# Designing a minibinder against transcription factor E

An arginine stands out among the leucines and phenylalanines of this site on transcription factor E from Thermoproteota, putting a positive charge beside a greasy surface. The binder, 75 residues long, addresses it with two helices.

Target sequence: MEQLYTFIERLYGPETREVLRILYESGQELTEEQMAEKTGLKFNVIRRALNKLMESGFVIYRKQRDPDTGRLIFYWRVNFENLRPALVARKKAVIEKLRLRLEYERDNIFYTCPTDGLRFTFDEAMEYGMICPRCGSPLEPDERQEQIVSILEEVIQKLEEEIAKEERRG

Starting binder: MSESKSEEIEEIEKELKESFERSFSILAKLFKIFGFSSPEDREELIEIAKDLVTDFFLFMFFFPIIVSKAEKEKQ

Predicted starting complex, target first:
Amino acid sequence: MEQLYTFIERLYGPETREVLRILYESGQELTEEQMAEKTGLKFNVIRRALNKLMESGFVIYRKQRDPDTGRLIFYWRVNFENLRPALVARKKAVIEKLRLRLEYERDNIFYTCPTDGLRFTFDEAMEYGMICPRCGSPLEPDERQEQIVSILEEVIQKLEEEIAKEERRG
Amino acid sequence: MSESKSEEIEEIEKELKESFERSFSILAKLFKIFGFSSPEDREELIEIAKDLVTDFFLFMFFFPIIVSKAEKEKQ
Repeated sequence: MEQLYTFIERLYGPETREVLRILYESGQELTEEQMAEKTGLKFNVIRRALNKLMESGFVIYRKQRDPDTGRLIFYWRVNFENLRPALVARKKAVIEKLRLRLEYERDNIFYTCPTDGLRFTFDEAMEYGMICPRCGSPLEPDERQEQIVSILEEVIQKLEEEIAKEERRG
Repeated sequence: MSESKSEEIEEIEKELKESFERSFSILAKLFKIFGFSSPEDREELIEIAKDLVTDFFLFMFFFPIIVSKAEKEKQ
């Protein structure tokens, strides 16, 4: 668990790690008020953390109407029942990022600075007069674009195959 | 009863290890692309790596715990 908490802190920050930790270690549902009492964090910080954790699939909630006040109370817990769909959804999010990058690579022609390695689209290179705006070196056609496209296509295909395996198990 | 669950857990652990090795291979290929690119591309690689490592870490750590909880509840 310590390794998981370290990674959550890196990804989402220490407040989000602490919210996940108290939900996990408490072994029961908690309200936002209970989490505020346990962590000392403000409600808006806890809500942001819960939304990040829910979006990533770590936590879920249920609603219950308070018989005394008539207000809806949200009870949060760690998502043990729907973990596999959450993992699939996150891999799909990575594929979407890679597809946007692949489209960007396919739709442009690129130039590079041989001195500092900066990379520019053709339109950017034309705006700079074919000269690196940082160091003044002449820009050269990027020779790596075909390799980048090929790697992106291969990685996307591998991730799609992993998703198909997970959905069949499921 | 718990002995047959031990064999299932071992199979799941093998699948998790194989899944990790594939994810690491994917990251290595992406590093080739972004490791030669701008600071912006390096930031993009870091974010993708966080997403992939998080998915694997979730699967590796939560799945055995879920199985253990399910076994206790069925007893």

All structures and binding outcomes here are computational predictions of each variant's interface, not measurements. Mutations are always in the binder, and each candidate is built on and compared with the incumbent, the best design so far.

## Candidate 1

Q: What does Lys50→Ile/Asp55→Tyr do in helix 2?

A: It scores below the incumbent, with no reliable placement on the target. Lys50 only grazes target Leu11, while Asp55 rests against target Leu87 and forms a salt bridge with Arg90. Tyrosine may be too bulky there, though either mutation could be responsible.

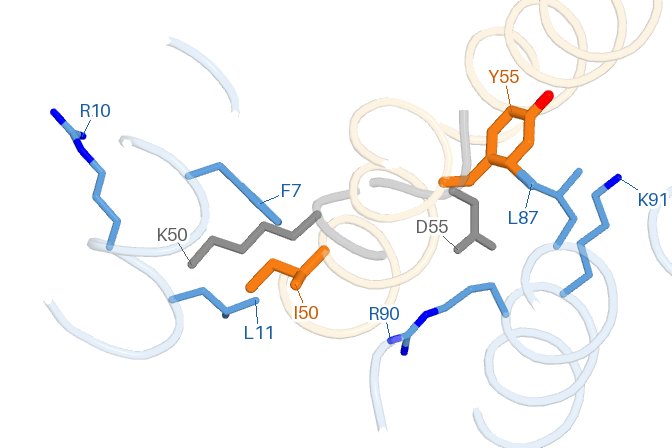
Asp55→Tyr/Lys50→Ile near target Leu11, Leu87 and Arg90, with old side chains gray, new ones orange and target residues blue. In every panel, a dashed line is a polar contact in that particular model; a bond that most other predictions lack is treated as absent in the text.

## Candidate 2

Q: How does Glu15→Leu/Arg22→Trp/Leu30→Val/Asp51→Glu fare?

A: Predicted binding is reduced, and the model cannot settle on a complex. Glu15 and Arg22 give up their charge pairing with target Arg169 and Glu162. Valine shortens the side chain touching target Val155, and glutamate lengthens the one bridging target Arg90 and Lys97. These effects cannot be separated.

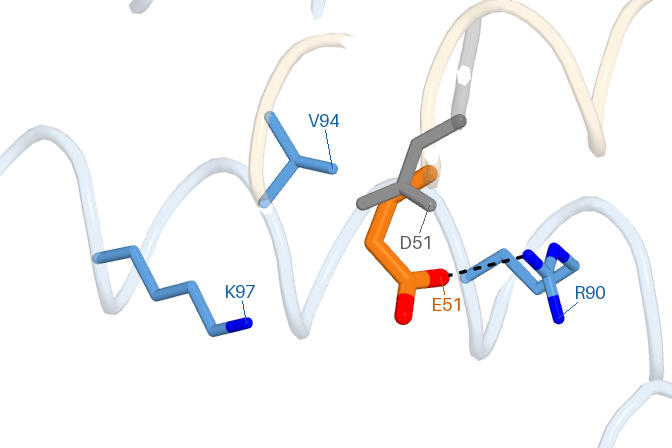
Asp51→Glu beside target Arg90, Val94 and Lys97.

## Candidate 3

Q: What follows from Arg22→Trp/Lys32→Glu/Ile48→Asn/Lys50→Arg?

A: The candidate is predicted to bind worse, and its position is uncertain. Both lysines barely reach the target. Likelier causes are the large ring facing target Glu162, or polar asparagine replacing the isoleucine that covers target Val94.

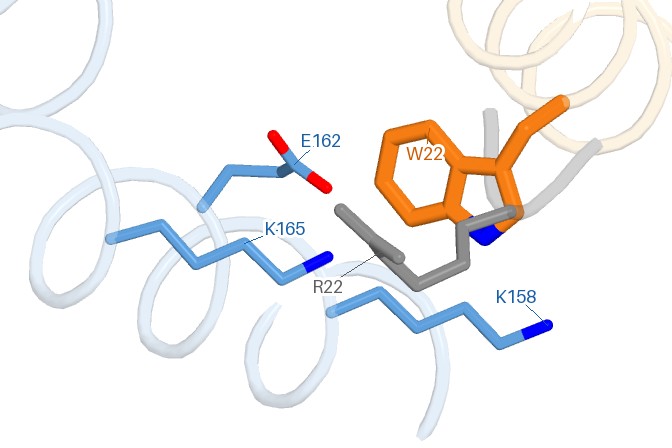
Arg22→Trp near target Lys158, Glu162 and Lys165.

## Candidate 4

Q: What is the effect of Lys29→Ala/Leu58→Met?

A: Predicted binding is essentially unchanged, so the incumbent stays. Alanine loses the salt bridge to target Glu154 but also ends a likely repulsion from target Lys158. Methionine keeps leucine's contacts with target Phe58 and Leu87, trading Leu83 for Gly57. Gains and losses may cancel.

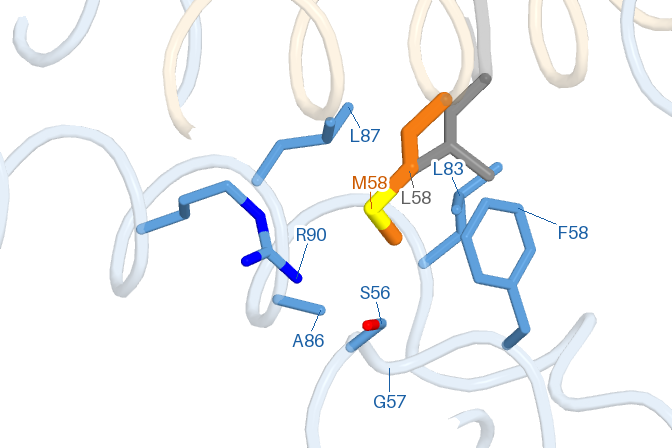
Leu58→Met among target Gly57, Phe58, Leu83 and Leu87.

## Candidate 5

Q: How does Arg22→Met/Phe36→Tyr compare?

A: The pair is predicted to be harmless, but is not adopted. Methionine replaces the salt bridge to target Glu162 with packing against Lys158 and Glu162. In the binder's loop, where phenylalanine brushes target Arg144, tyrosine lies against Arg144, Gln147 and Ile148 and hydrogen-bonds to Gln147. The bridge appears dispensable in this combination.

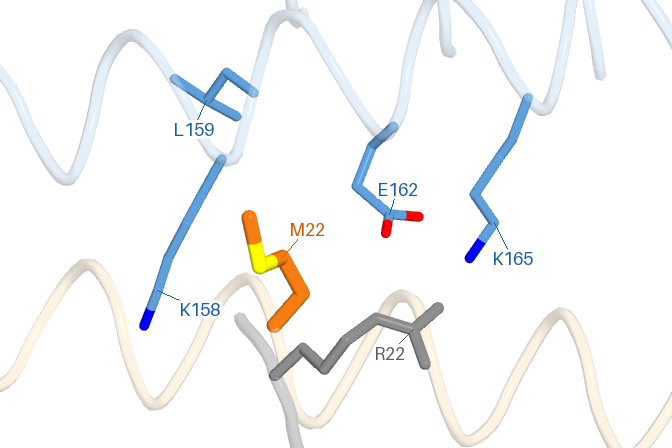
Arg22→Met beside target Lys158 and Glu162.

## Candidate 6

Q: What happens with Arg22→Tyr/Leu30→Trp/Phe62→Met/Lys69→Met?

A: It scores below the incumbent and yields no trustworthy complex. The new rings on helix 1 may crowd target Glu162 and Val155. On helix 2, Phe62's contacts with target Tyr24, Phe58 and Leu83 are at stake, as is Lys69's with Phe80. No single cause is isolated.

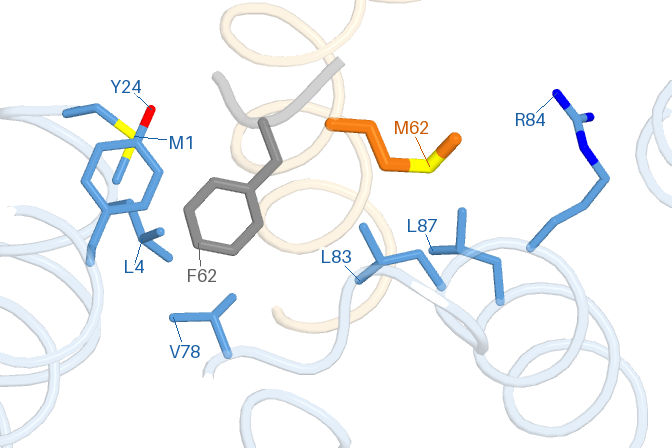
Phe62→Met near target Tyr24 and Leu83.

## Candidate 7

Q: Where does Phe34→Ser/Ser37→Glu/Asp55→Trp/Phe57→Leu leave the design?

A: These mutations are predicted to be harmful, leaving the binding arrangement unresolved. They remove the rings that lie on target Arg101 and on Gln3, Leu4 and Phe7, and add charge near target Arg144. Tryptophan at binder position 55, like tyrosine, may crowd target Leu87 and Arg90.

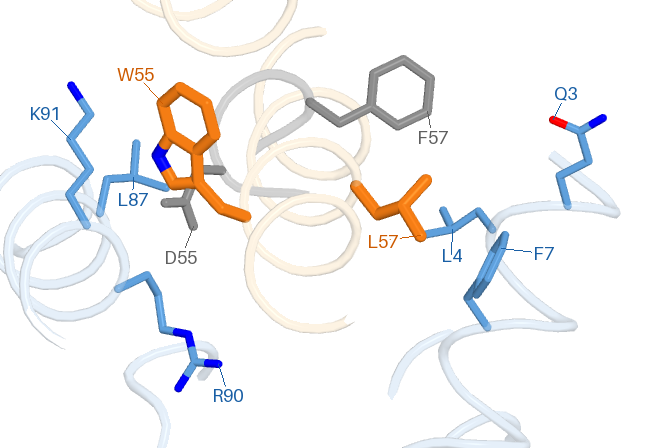
Asp55→Trp/Phe57→Leu near target Leu4, Phe7, Leu87 and Arg90.

## Candidate 8

Q: What does Thr54→Ile/Asp55→Ile do in helix 2?

A: Predicted binding is improved, and this becomes the incumbent. Thr54 only skims the target, whereas Ile54 nestles against target Phe7, Ser56, Phe58 and Arg90. Ile55 gives up the salt bridge and lies along target Arg90 and Lys91. Arginine and lysine have long hydrocarbon stems, so nonpolar packing plausibly outweighs the lost charge pair. The two mutations share the credit.

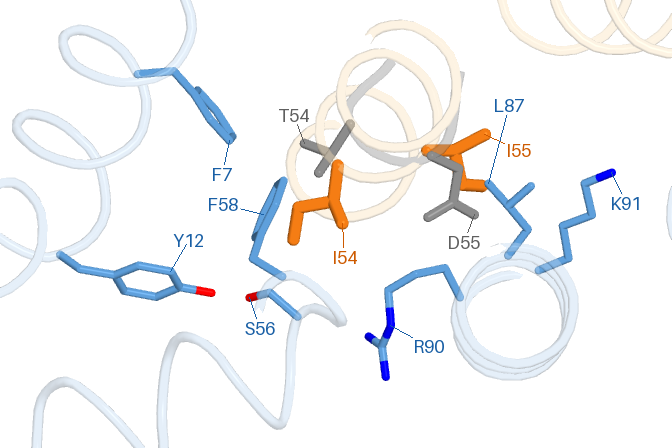
Thr54→Ile/Asp55→Ile against target Phe7, Phe58, Arg90 and Lys91.

## Candidate 9

Q: How does Ile54→Ser/Phe61→Met fare?

A: It is predicted to bind worse, with no dependable docking. Small, polar serine probably cannot fill isoleucine's place by target Phe7 and Phe58. Losing the ring that touches target Met1 may also matter.

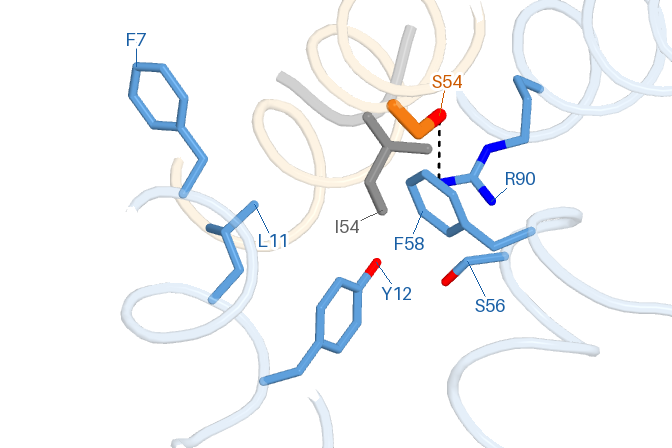
Ile54→Ser near target Phe7, Phe58 and Arg90.

## Candidate 10

Q: What comes of Asp41→Ala/Glu44→Ile, early in helix 2?

A: Predicted binding is reduced, and the binder's placement becomes doubtful. Both acids form salt bridges with target Arg101. Making both positions nonpolar may leave that arginine without a polar partner.

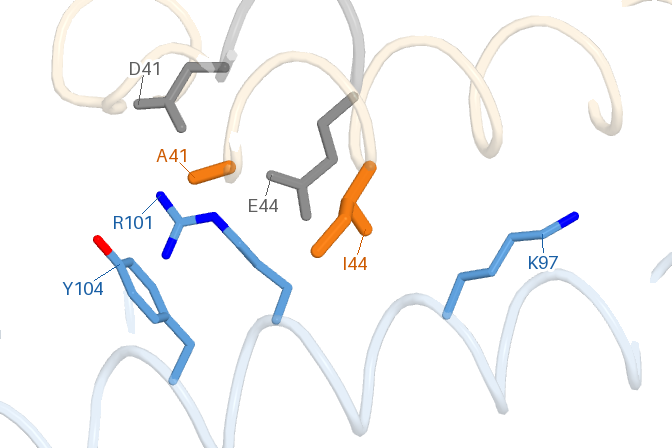
Glu44→Ile/Asp41→Ala near target Lys97, Arg101 and Tyr104.

## Candidate 11

Q: What is the effect of Glu15→Arg/Ile55→Val?

A: The candidate scores below the incumbent, and no convincing complex emerges. Glu15 bridges target Arg84 and Arg169, which would probably repel an arginine. Valine also offers less surface to target Arg90 and Lys91, though its share is unknown.

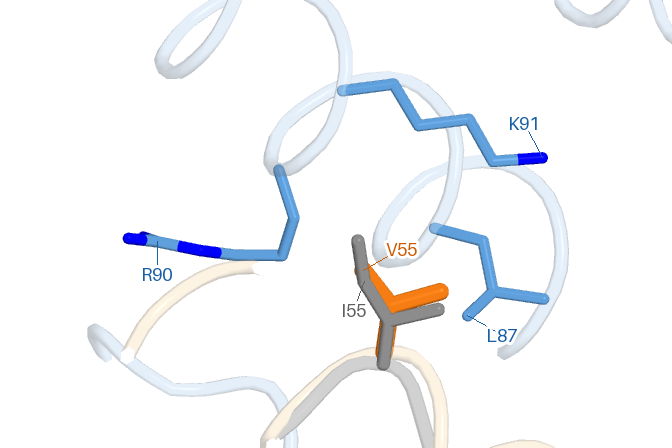
Ile55→Val beside target Leu87, Arg90 and Lys91.

## Candidate 12

Q: How does Glu15→Leu/Lys32→Leu compare, both in helix 1?

A: The pair is predicted to be harmful, and the model cannot place the binder with confidence. Lys32 has no consistent partner, so suspicion falls on losing Glu15's salt bridges to target Arg84 and Arg169.

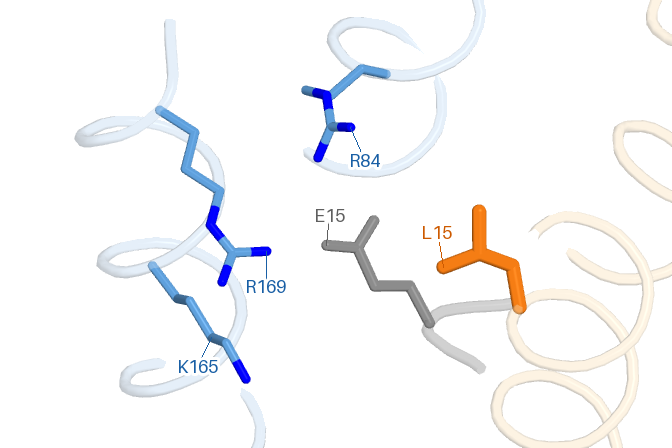
Glu15→Leu near target Arg84 and Arg169.

## Candidate 13

Q: What happens with Ile26→Tyr/Asp41→Gln, one in each helix?

A: It is predicted to bind better and takes over as the incumbent. Tyr26 keeps isoleucine's contacts with target Val155 and Leu159, extends to Lys158 and Glu162, and hydrogen-bonds to Glu162. Gln41 packs against target Arg101 and Tyr104. The binder's salt bridges to Arg101 from positions 41 and 44 both disappear, but binder Ser37 now hydrogen-bonds to it, suggesting that a neutral polar partner can serve. Neither mutation is tested alone.

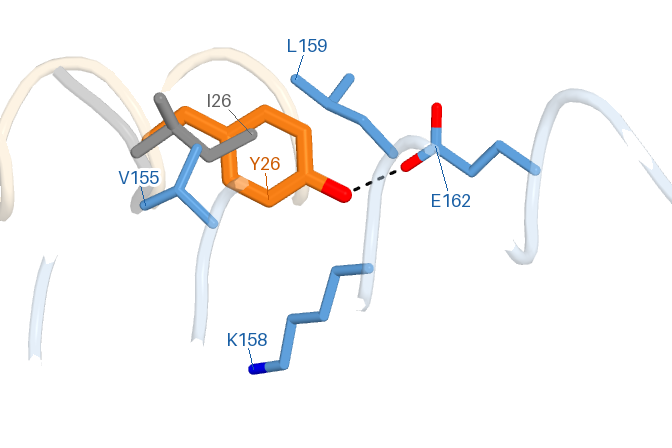
Ile26→Tyr against target Val155, Lys158, Leu159 and Glu162.

## Candidate 14

Q: What follows from Ser6→Ile/Ser19→Glu/Ala28→Asn/Pro64→Ala?

A: This scores above the incumbent and replaces it. None of the original four holds a steady target contact, nor do Ile6 and Asn28. Glu19 gains a salt bridge to target Lys91, despite sitting near target Glu162. Ala64 touches target Met1, and removing proline may steady helix 2. Both are plausible, unseparated contributions.

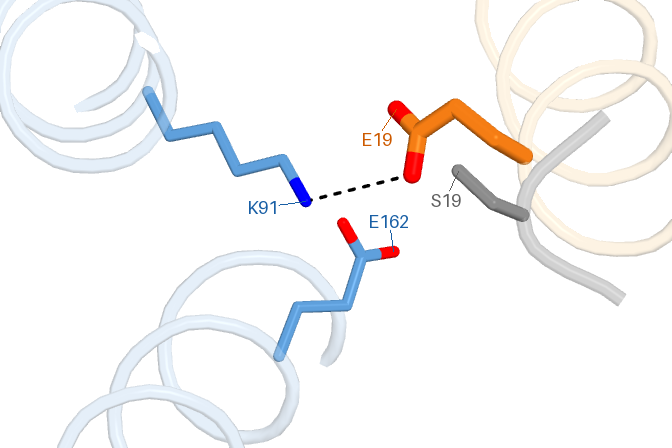
Ser19→Glu near target Lys91 and Glu162.

## Candidate 15

Q: What does Phe62→Leu/Ala64→Ile do late in helix 2?

A: Predicted binding is about the same, and the incumbent stands. Leucine retains phenylalanine's contacts with target Leu83 and Arg84 but loses Phe80. Isoleucine, like alanine, touches target Met1. These positions seem to tolerate some change in nonpolar size.

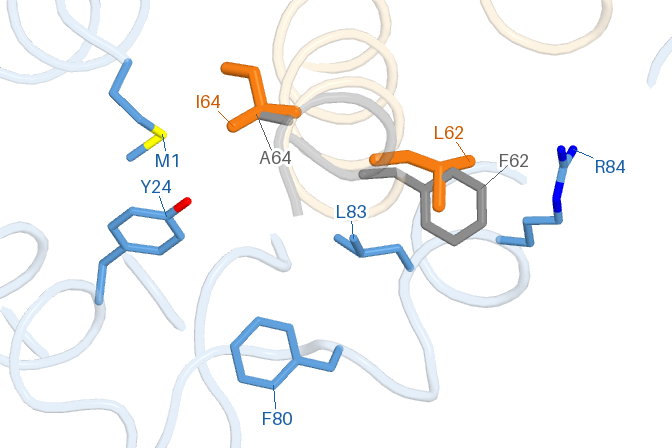
Phe62→Leu/Ala64→Ile near target Met1, Phe80, Leu83 and Arg84.

## Candidate 16

Q: How does Glu15→Leu/Glu47→Leu fare?

A: It is predicted to bind worse. Leu15 finds no lasting contact where glutamate bridges target Arg84 and Arg169, and binder Glu19 loses its bridge to target Lys91. Position 47 just brushes target Lys97 before and after, so position 15 is the likelier cause.

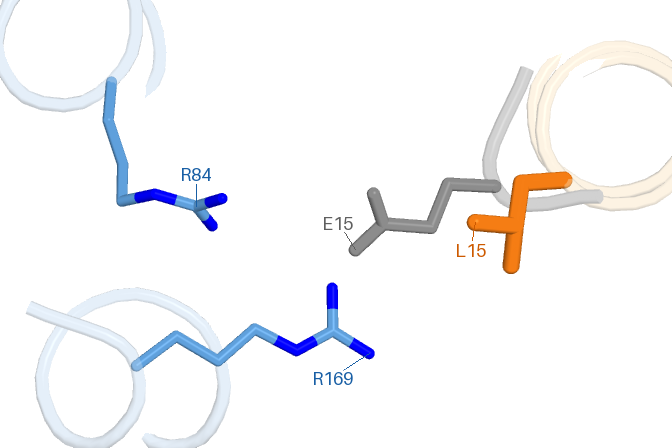
Glu15→Leu beside target Arg84 and Arg169.

## The resulting design

Candidate 14 is the best overall, carrying Ser6→Ile/Ser19→Glu/Ile26→Tyr/Ala28→Asn/Asp41→Gln/Thr54→Ile/Asp55→Ile/Pro64→Ala. It is predicted to bind far better than the starting design, and its interface is modelled with confidence.

Final binder: MSESKIEEIEEIEKELKEEFERSFSYLNKLFKIFGFSSPEQREELIEIAKDLVIIFFLFMFFFAIIVSKAEKEKQ

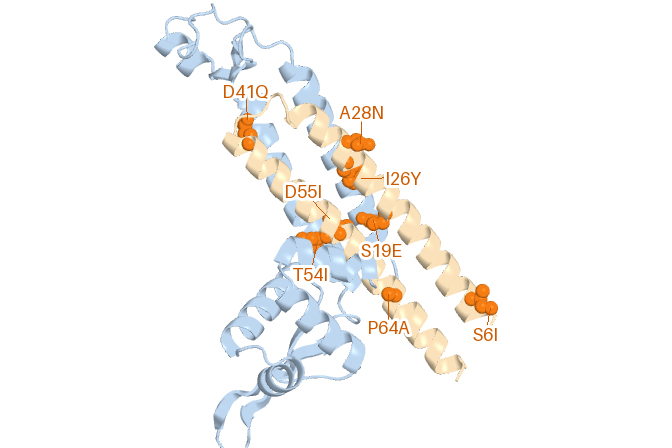
The final complex, with the target pale blue, the binder pale orange and side chains that differ from the start as orange spheres.

## What this target wants

The predictions favor a nonpolar face on binder helix 2. Isoleucines at 54 and 55 cover target Phe7 and the stems of Arg90 and Lys91, while binder Phe57, Leu58, Phe61 and Phe62 spread over the patch including target Leu4, Phe58, Phe80 and Leu83. Along helix 1, they favor Tyr26 reaching from target Val155 to Glu162, with binder Ile33 against target Ile148, Ile151 and Leu152.

Around this packing, the favored design places acids at binder positions 15, 19 and 51, facing target Arg84 and Arg169, Lys91, and Arg90 and Lys97, respectively. Polar Ser37 and Gln41 meet target Arg101.

The predictions argue against replacing binder Glu15, since every candidate that does so scores below its incumbent. They also caution against aromatic rings at 22 or 55, smaller side chains at 54 or 55, and making both 41 and 44 nonpolar. Because every candidate combines mutations, each preference remains an inference.